# An antibody Fv against a Lapidilactobacillus CRM domain-containing protein

Target sequence (residues cited without a prefix): MLTSKQKRFLKSKANRLRPSLQVGKNGLNDAFVDDLVRTLETHELLKINILQNSDETAAELSQTLAETIPNLTVVQSLGRVLTLYRPASKIKNRKLSEEVNAIK

Starting Fv (heavy chain H: and light chain L:, each numbered sequentially): VH: EVQLVQSGAEVKKPGSSVKVSCKASGYNLLRLALHWVRQAPGQGLEWIGEIFPVVDVAKYNQKFKDRATLTVDKSTSTAYMELSSLRSEDTAVYYCARQSIYGGVIYLGVWGQGTLVTVSS VL: DIQMTQSPSSVSASVGDRVTITCKASQSVKKRFAWYQQKPGKSPKLLIYKKNKLQSGVPSRFSDSGSGTDFTLTISSLQPEDFATYFCQQSYSTPRTFGGGTKVEIK

Predicted complex (target, then binder):
């Protein structure tokens, strides 16, 4: 569970990120989640964009992502853009998450 | 193509334990959750729980929380469901099933063949 | 826990008949539900995982309707391979829960 201070740090780090993945008409699927988990394992923080033709809301997709991907946090939901954080499981990839954990 | 192959049928006495295996092939078991569901003879489906192999975290139906243990051996891509303190009402076919997601919905897209566990004196 | 009440428990029908199976949730599951088919001695198979989204290879004679608490599976013209037991399932919350099943039998 991230603190408010940790979330603010992550929002600052995400500020200049562009969405790296898209959710379209078909919504979340296995291939997207697999790609998302793989990407989060190396970068720990990313944005996704919910395309206009998706029939899922940001709130519903946030709920499904949090239920589907262990240790995933939806740091921010701004319009159709979700900012996602997941600490890497491999220690060598935990660069951002080490900074996050240091915040008291 | 994903396949889930389960261990063979077992006959157990009341009070004992059973450990059912579920080996995944053609897919990386470590990326998506694996669910366990049982079906008593002539009855419906009952969700036991799910395990997330990446973080080795399991969630249980409260009914089974004290008796069920879900584990994964990552080196062999094999999941296990152990049920202790067996009773006659635990007689059922036990299924493993891989979580699938489409349209933002979680469902069970690939099922093992099932393992009959019979609990009798 | 969300209870899924499925009816009827069985239906006797002929090839070509329209079959309707209903499922009622104890609270709203919105659009987050699925339908499964199970033939004797076999594992369940997914038919429909979100309103009218068919699993690959599922014939178009299968459809569903409804939302919230009430949903219906329809087989528009029953075929010999459709004699099976059907289950609804909610995917809105944990524990995942299934309806009690509907056995579709030959008349």

All structures and binding effects here are computed predictions, not measurements.

## The heavy-chain loops

Does H:Phe52Asn + H:Ile101Lys + H:Gly104Tyr damage binding? It does; predicted binding suffers greatly, so the starting design stays the reference, the best so far. The variant cannot be placed reliably. Lysine may be unwelcome where isoleucine meets Leu28 and Val33, but the trial isolates no swap.

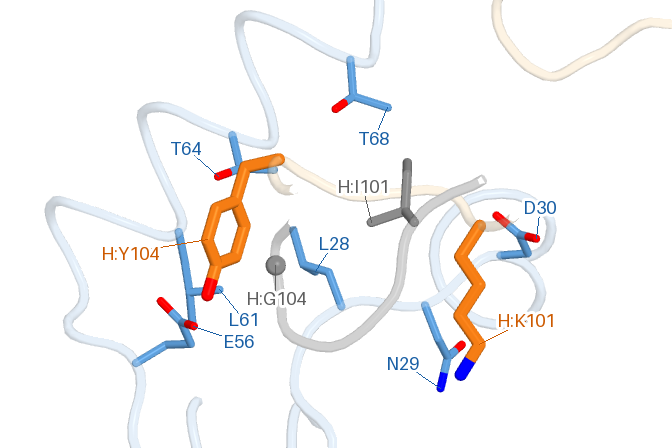
H:Ile101Lys and H:Gly104Tyr overlaid on the reference pose near Leu28, Asp30 and Thr64, with old side chains gray, new ones orange and target residues blue. Only one of the repeated predictions is pictured each time, with dashes for its possible hydrogen bonds; the text follows the consensus of the predictions, so the two can differ.

Is binding gained or reduced with H:Gly104Ala? Gained, the model predicts. This CDR-H3 residue keeps its backbone hydrogen bond to Thr64, loses the one to Leu28 and now rests against Glu60. The added methyl may fill a small gap. This becomes the reference.

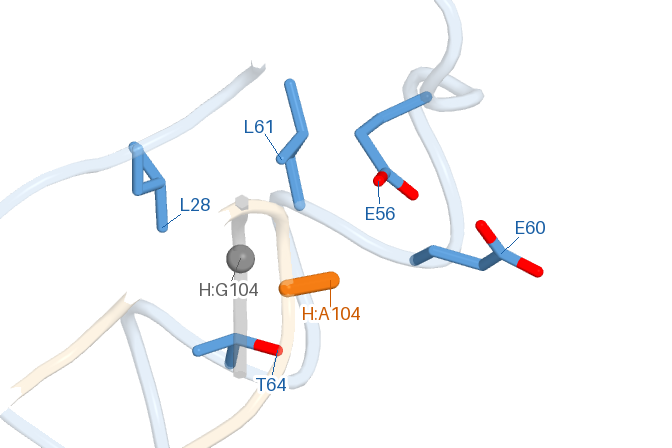
H:Gly104Ala beside Leu28, Glu60 and Thr64.

Does H:Ser100Pro impair binding? Yes, predicted binding is impaired, and serine stays. Proline lacks the hydroxyl that bonds to Asp30, and neighboring H:Ile101 loses Leu28, Asp30 and Val33, suggesting that the rigid ring distorts the loop.

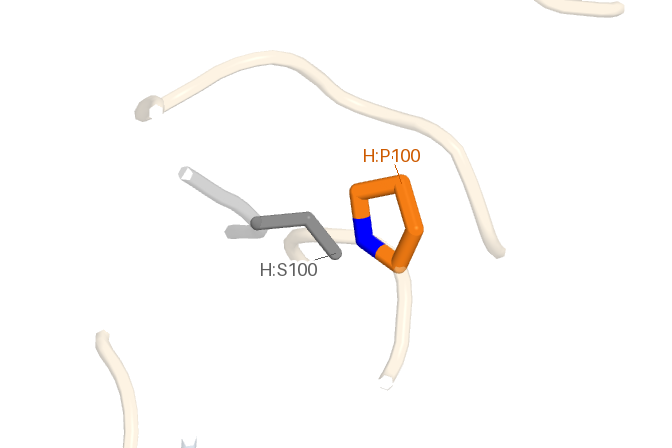
H:Ser100Pro, with the old binder overlaid on the new pose.

Does H:Arg31Asn + H:Ile101Met + L:Lys31Asn improve or worsen binding? It worsens predicted binding and is dropped. Methionine preserves isoleucine's contacts, but the neutral asparagines give up salt bridges, H:31 with Asp34 and L:31 with Glu60. Lost charge pairing is a plausible cause.

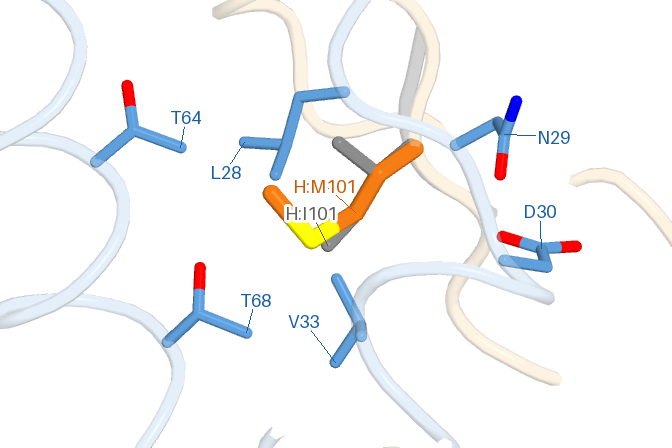
H:Ile101Met among Leu28, Val33, Thr64 and Thr68.

## CDR-L3 and the neighboring heavy-chain loops

Would L:Tyr92Phe compromise the binder's hold? Unlikely; the predicted hold stays about the same. Without its hydroxyl, the ring only grazes Gln63 and Glu67 instead of lying against Gln63. Other packing shifts, and the reference stands.

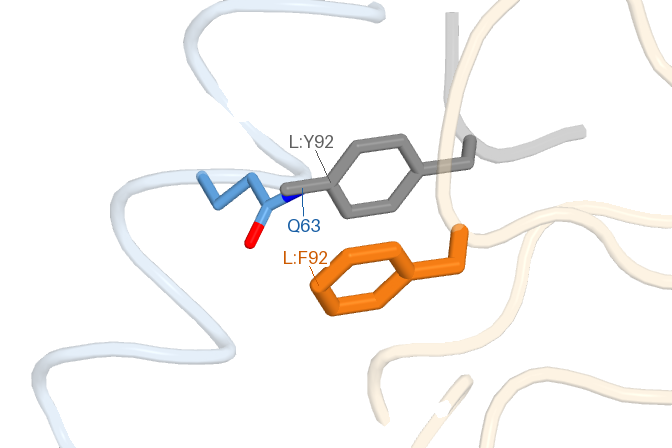
L:Tyr92Phe beside Gln63.

What does L:Thr94Ser mean for target engagement? Little change is predicted. The backbone hydrogen bond to Glu67 disappears, which suggests it is dispensable here. Threonine is kept.

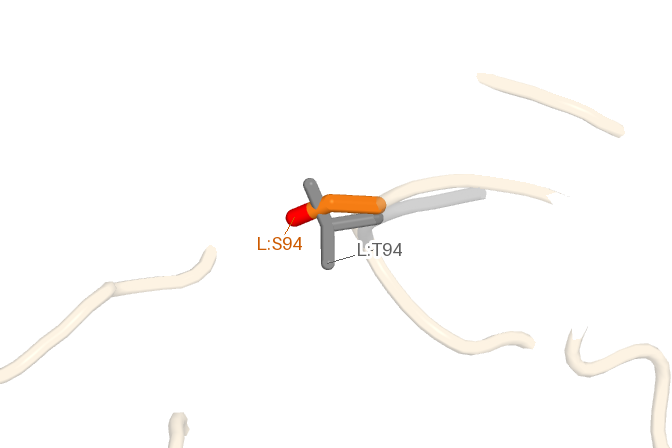
L:Thr94Ser, with the old binder overlaid on the new pose.

Does H:Gly103Tyr damage binding? It doesn't; modelled binding is stable. The ring lies against Asn26, Gly27 and Glu56, and the backbone bond to Leu28 survives. Hydrogen bonds to Asn26 and the L:Lys50 salt bridge to Glu56 vanish, perhaps cancelling the gain. Glycine stays.

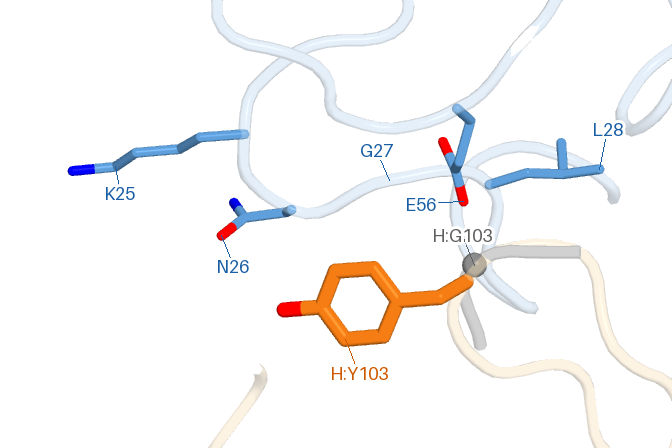
H:Gly103Tyr near Asn26, Gly27, Leu28 and Glu56.

Is binding gained or reduced with H:Val55Ile + L:Tyr92Phe + L:Arg96Phe? Neither; the prediction is about level, and the reference stands. H:Ile55 keeps Pro70 but leaves Arg86, L:Phe92 keeps Gln63, and L:Phe96 forfeits a salt bridge to Glu67. The contacts don't explain why these losses are tolerated.

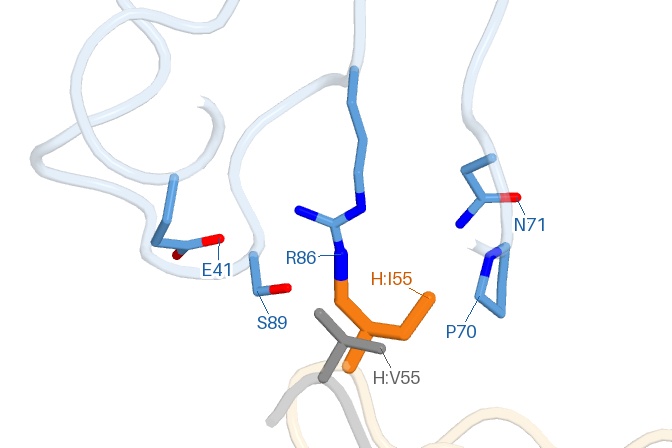
H:Val55Ile near Pro70 and Arg86.

Does H:Phe52Tyr + H:Ile101Leu + L:Arg96Leu impair binding? Yes, predicted binding is severely impaired, and the set is dropped. H:Tyr52 adds Val37 and Ile69, but H:Leu101 loses Thr68 and the backbone bond to Asp30, while L:Leu96 leaves Glu67. The previous trial tolerates losing that salt bridge, so leucine's different branching at H:101 is a suspect, though unproven.

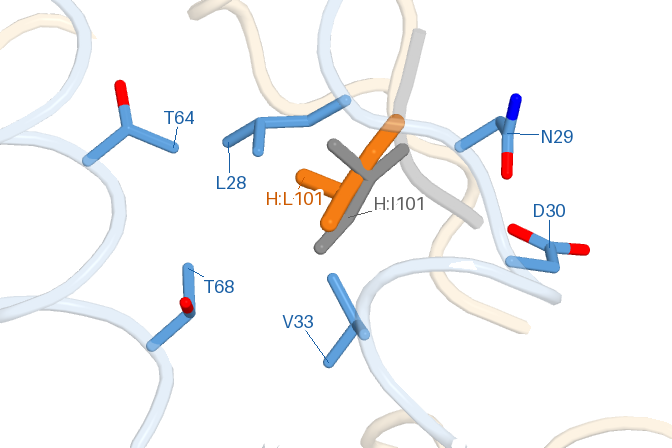
H:Ile101Leu near Leu28, Asp30, Val33 and Thr68.

## The loops around CDR-H3

Does L:Val29Ile + L:Arg32Phe + L:Lys53Arg improve or worsen binding? It improves predicted binding, and all three swaps enter the reference. At L:32, hydrogen bonds to Glu60, Gln63 and Thr64 give way to a ring lying against Glu60 and Gln63. L:Ile29 makes no lasting contact, and L:Arg53 only brushes Asn26 and Asp55. Aromatic packing may suit this helix face, although the swaps are not tested separately.

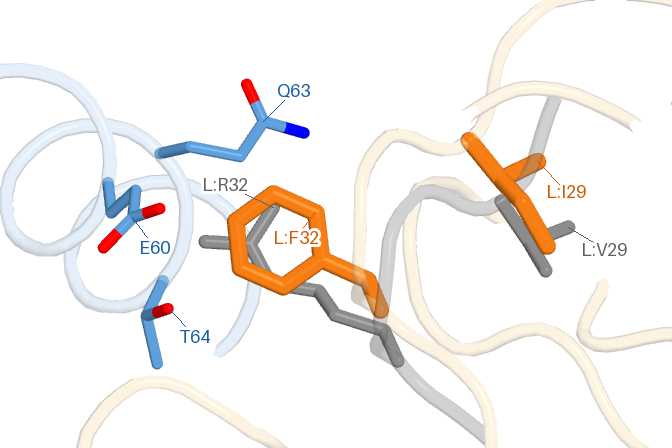
L:Arg32Phe and L:Val29Ile with Glu60, Gln63 and Thr64.

Would H:Val54Ile compromise the hold on the target? Unlikely; the computed hold is about the same. Either side chain meets Val37, so the extra carbon appears to add little. Valine stays.

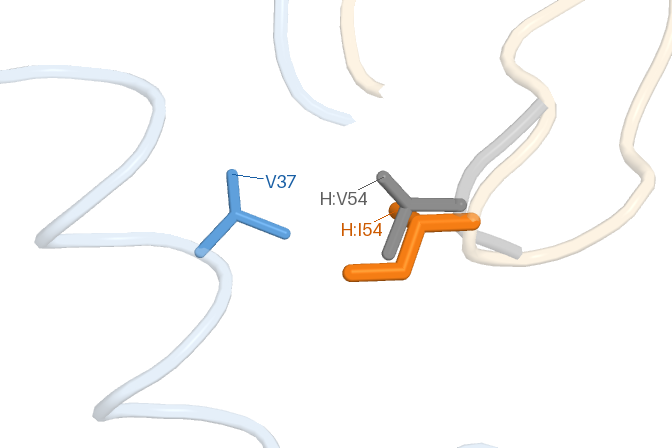
H:Val54Ile beside Val37.

What follows from H:Leu32Tyr + H:Ser100Asn + L:Tyr92Phe? Stronger engagement is predicted, and this becomes the reference. Each residue keeps its role: H:Tyr32 touches Asp30, H:Asn100 hydrogen-bonds to it, and L:Phe92 holds Gln63. H:Arg98 even loses its salt bridge to Asp30, so the contacts leave the gain unexplained.

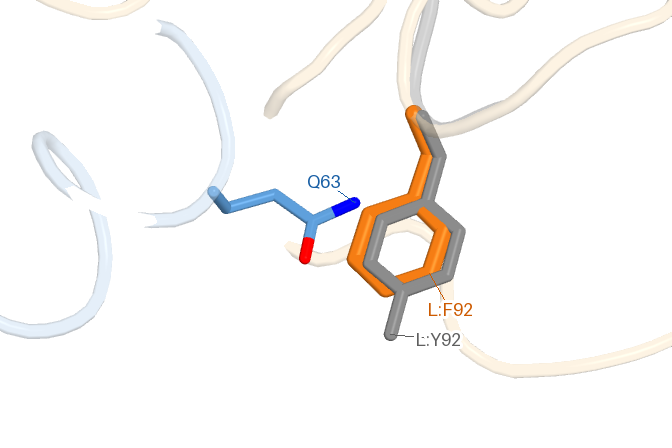
L:Tyr92Phe next to Gln63.

## CDR-H3 and the charged contacts around it

Does H:Ile106Arg damage binding? It does; predicted binding falls sharply, and isoleucine stays. Packing against Thr64 is exchanged for contact with Thr68, with no salt bridge to reward the new charge. This spot seems to prefer a compact nonpolar side chain.

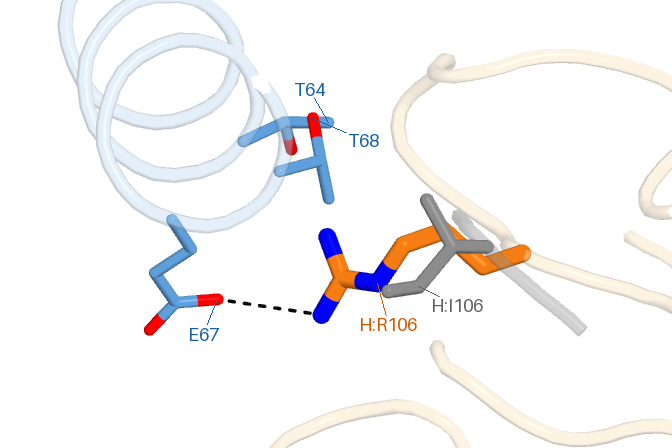
H:Ile106Arg near Thr64, Glu67 and Thr68.

Is binding gained or reduced with H:Ala104His + H:Ile106His + L:Lys50Arg? Greatly reduced, by prediction, so the reference stands. The original residues contact Glu56, Glu60 and Thr64, whereas the variant finds no dependable placement. The histidines might crowd the helix, but there are no contacts to confirm that.

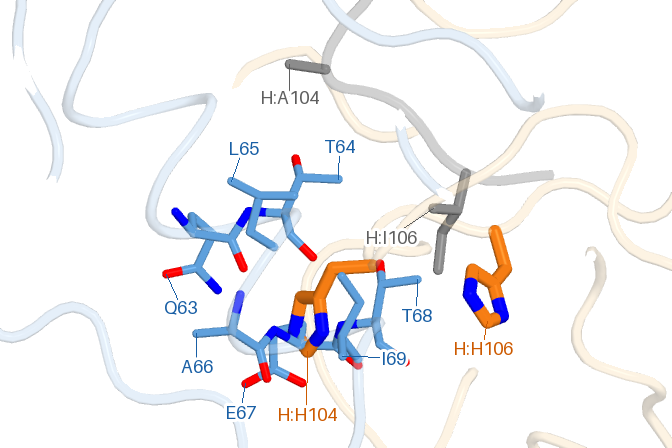
H:Ala104His and H:Ile106His overlaid on the reference pose near Gln63, Thr64, Glu67 and Thr68.

Does H:Arg31Asn + H:Lys59His + L:Ser93Arg impair binding? Yes, modelled binding is badly impaired, and the set is dropped. H:Asn31 loses the Asp34 salt bridge, and H:His59 loses the hydrogen bond to Glu67's backbone. L:Arg93 leans on Glu67 without pairing charges, apparently poor compensation.

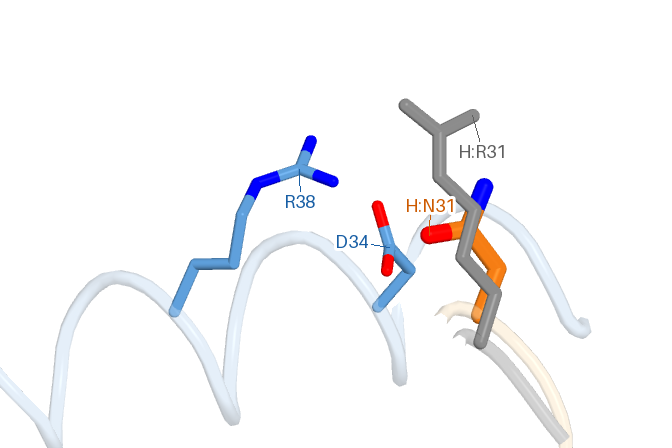
H:Arg31Asn beside Asp34 and Arg38.

Does H:Ile101Leu + L:Lys31Gly + L:Phe92Ile improve or worsen binding? It greatly worsens predicted binding and is set aside. Leucine loses Val33 and Thr68, glycine removes the salt bridges to Glu56 and Glu60, and H:Asn100 releases Asp30. L:Ile92 retains Gln63, making the other swaps likelier causes.

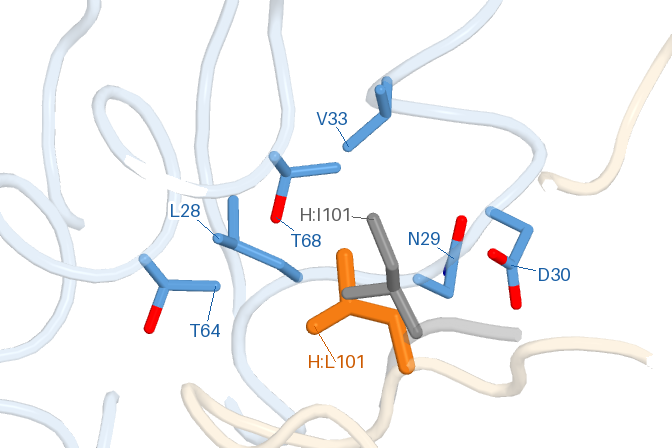
H:Ile101Leu among Leu28, Asn29, Val33 and Thr68.

Would H:Gly103Ser compromise the binder's hold? Yes, a looser hold is expected, and glycine stays. Backbone hydrogen bonds to Asn26 and Leu28 give way to glancing contact with Leu28 and Glu56. Size alone is an unlikely reason, because tyrosine is tolerated in an earlier reference. Tyrosine keeps the Leu28 bond, which may be the difference.

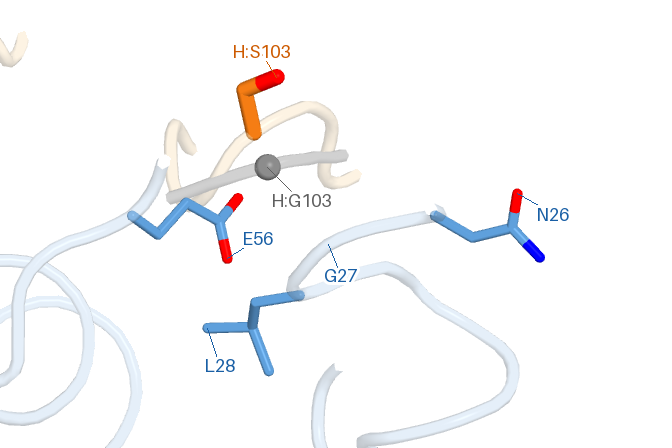
H:Gly103Ser near Asn26, Leu28 and Glu56.

How does H:Tyr102Pro + H:Ile106Arg + L:Phe92Tyr affect target engagement? Far weaker engagement is predicted, and the reference stands. The binder sits differently: H:102 moves from Asn26 to Glu67, H:106 from Thr64 to Asp55 and Glu60, and L:92 from Gln63 toward Asp55. Arginine's new salt bridge to Glu60 apparently cannot replace the old fit.

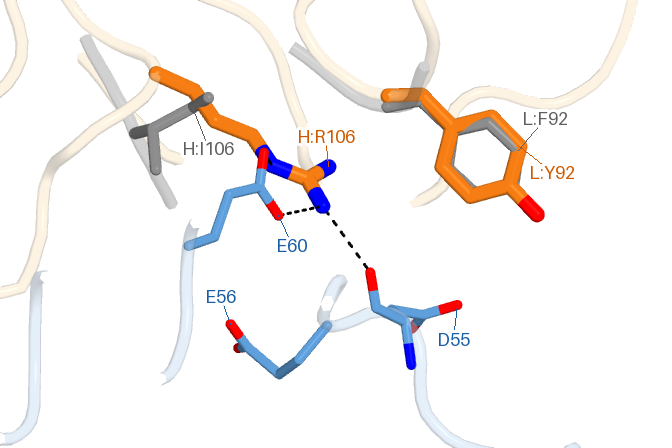
H:Ile106Arg and L:Phe92Tyr near Asp55, Glu56 and Glu60, with the old binder overlaid on the new pose.

## The whole interface

The best design carries H:Leu32Tyr + H:Ser100Asn + H:Gly104Ala + L:Val29Ile + L:Arg32Phe + L:Lys53Arg + L:Tyr92Phe and is predicted to bind far better than the start.

Its sequence: VH: EVQLVQSGAEVKKPGSSVKVSCKASGYNLLRYALHWVRQAPGQGLEWIGEIFPVVDVAKYNQKFKDRATLTVDKSTSTAYMELSSLRSEDTAVYYCARQNIYGAVIYLGVWGQGTLVTVSS VL: DIQMTQSPSSVSASVGDRVTITCKASQSIKKFFAWYQQKPGKSPKLLIYKKNRLQSGVPSRFSDSGSGTDFTLTISSLQPEDFATYFCQQSFSTPRTFGGGTKVEIK

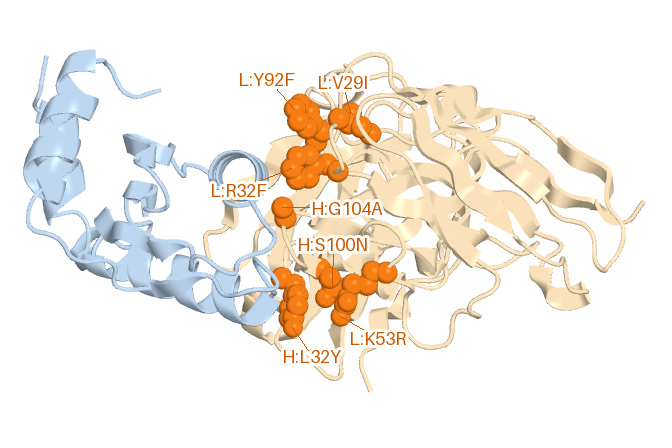
The final complex, with the target pale blue, the binder pale orange and changed side chains as orange spheres.

The predictions favor a CDR-H3 fitted closely between the target's Asn26–Val33 stretch and the helix bearing Thr64 and Thr68. That means isoleucine at H:101 and H:106, alanine at H:104, a hydrogen-bond donor for Asp30 at H:100, and a residue at H:103 that preserves backbone pairing with Leu28.

Around this core, they favor positive charges at H:31 for Asp34 and L:31 for Glu56 and Glu60, lysine at H:59 for Glu67's backbone, and aromatic rings at L:32 and L:92 against Gln63. These preferences, like that at H:101, rest mostly on combined swaps and are less certain.

They argue against proline at H:100, serine at H:103 and arginine at H:106, and more tentatively against bulky residues at H:104 or stripping the charges from H:31 and L:31.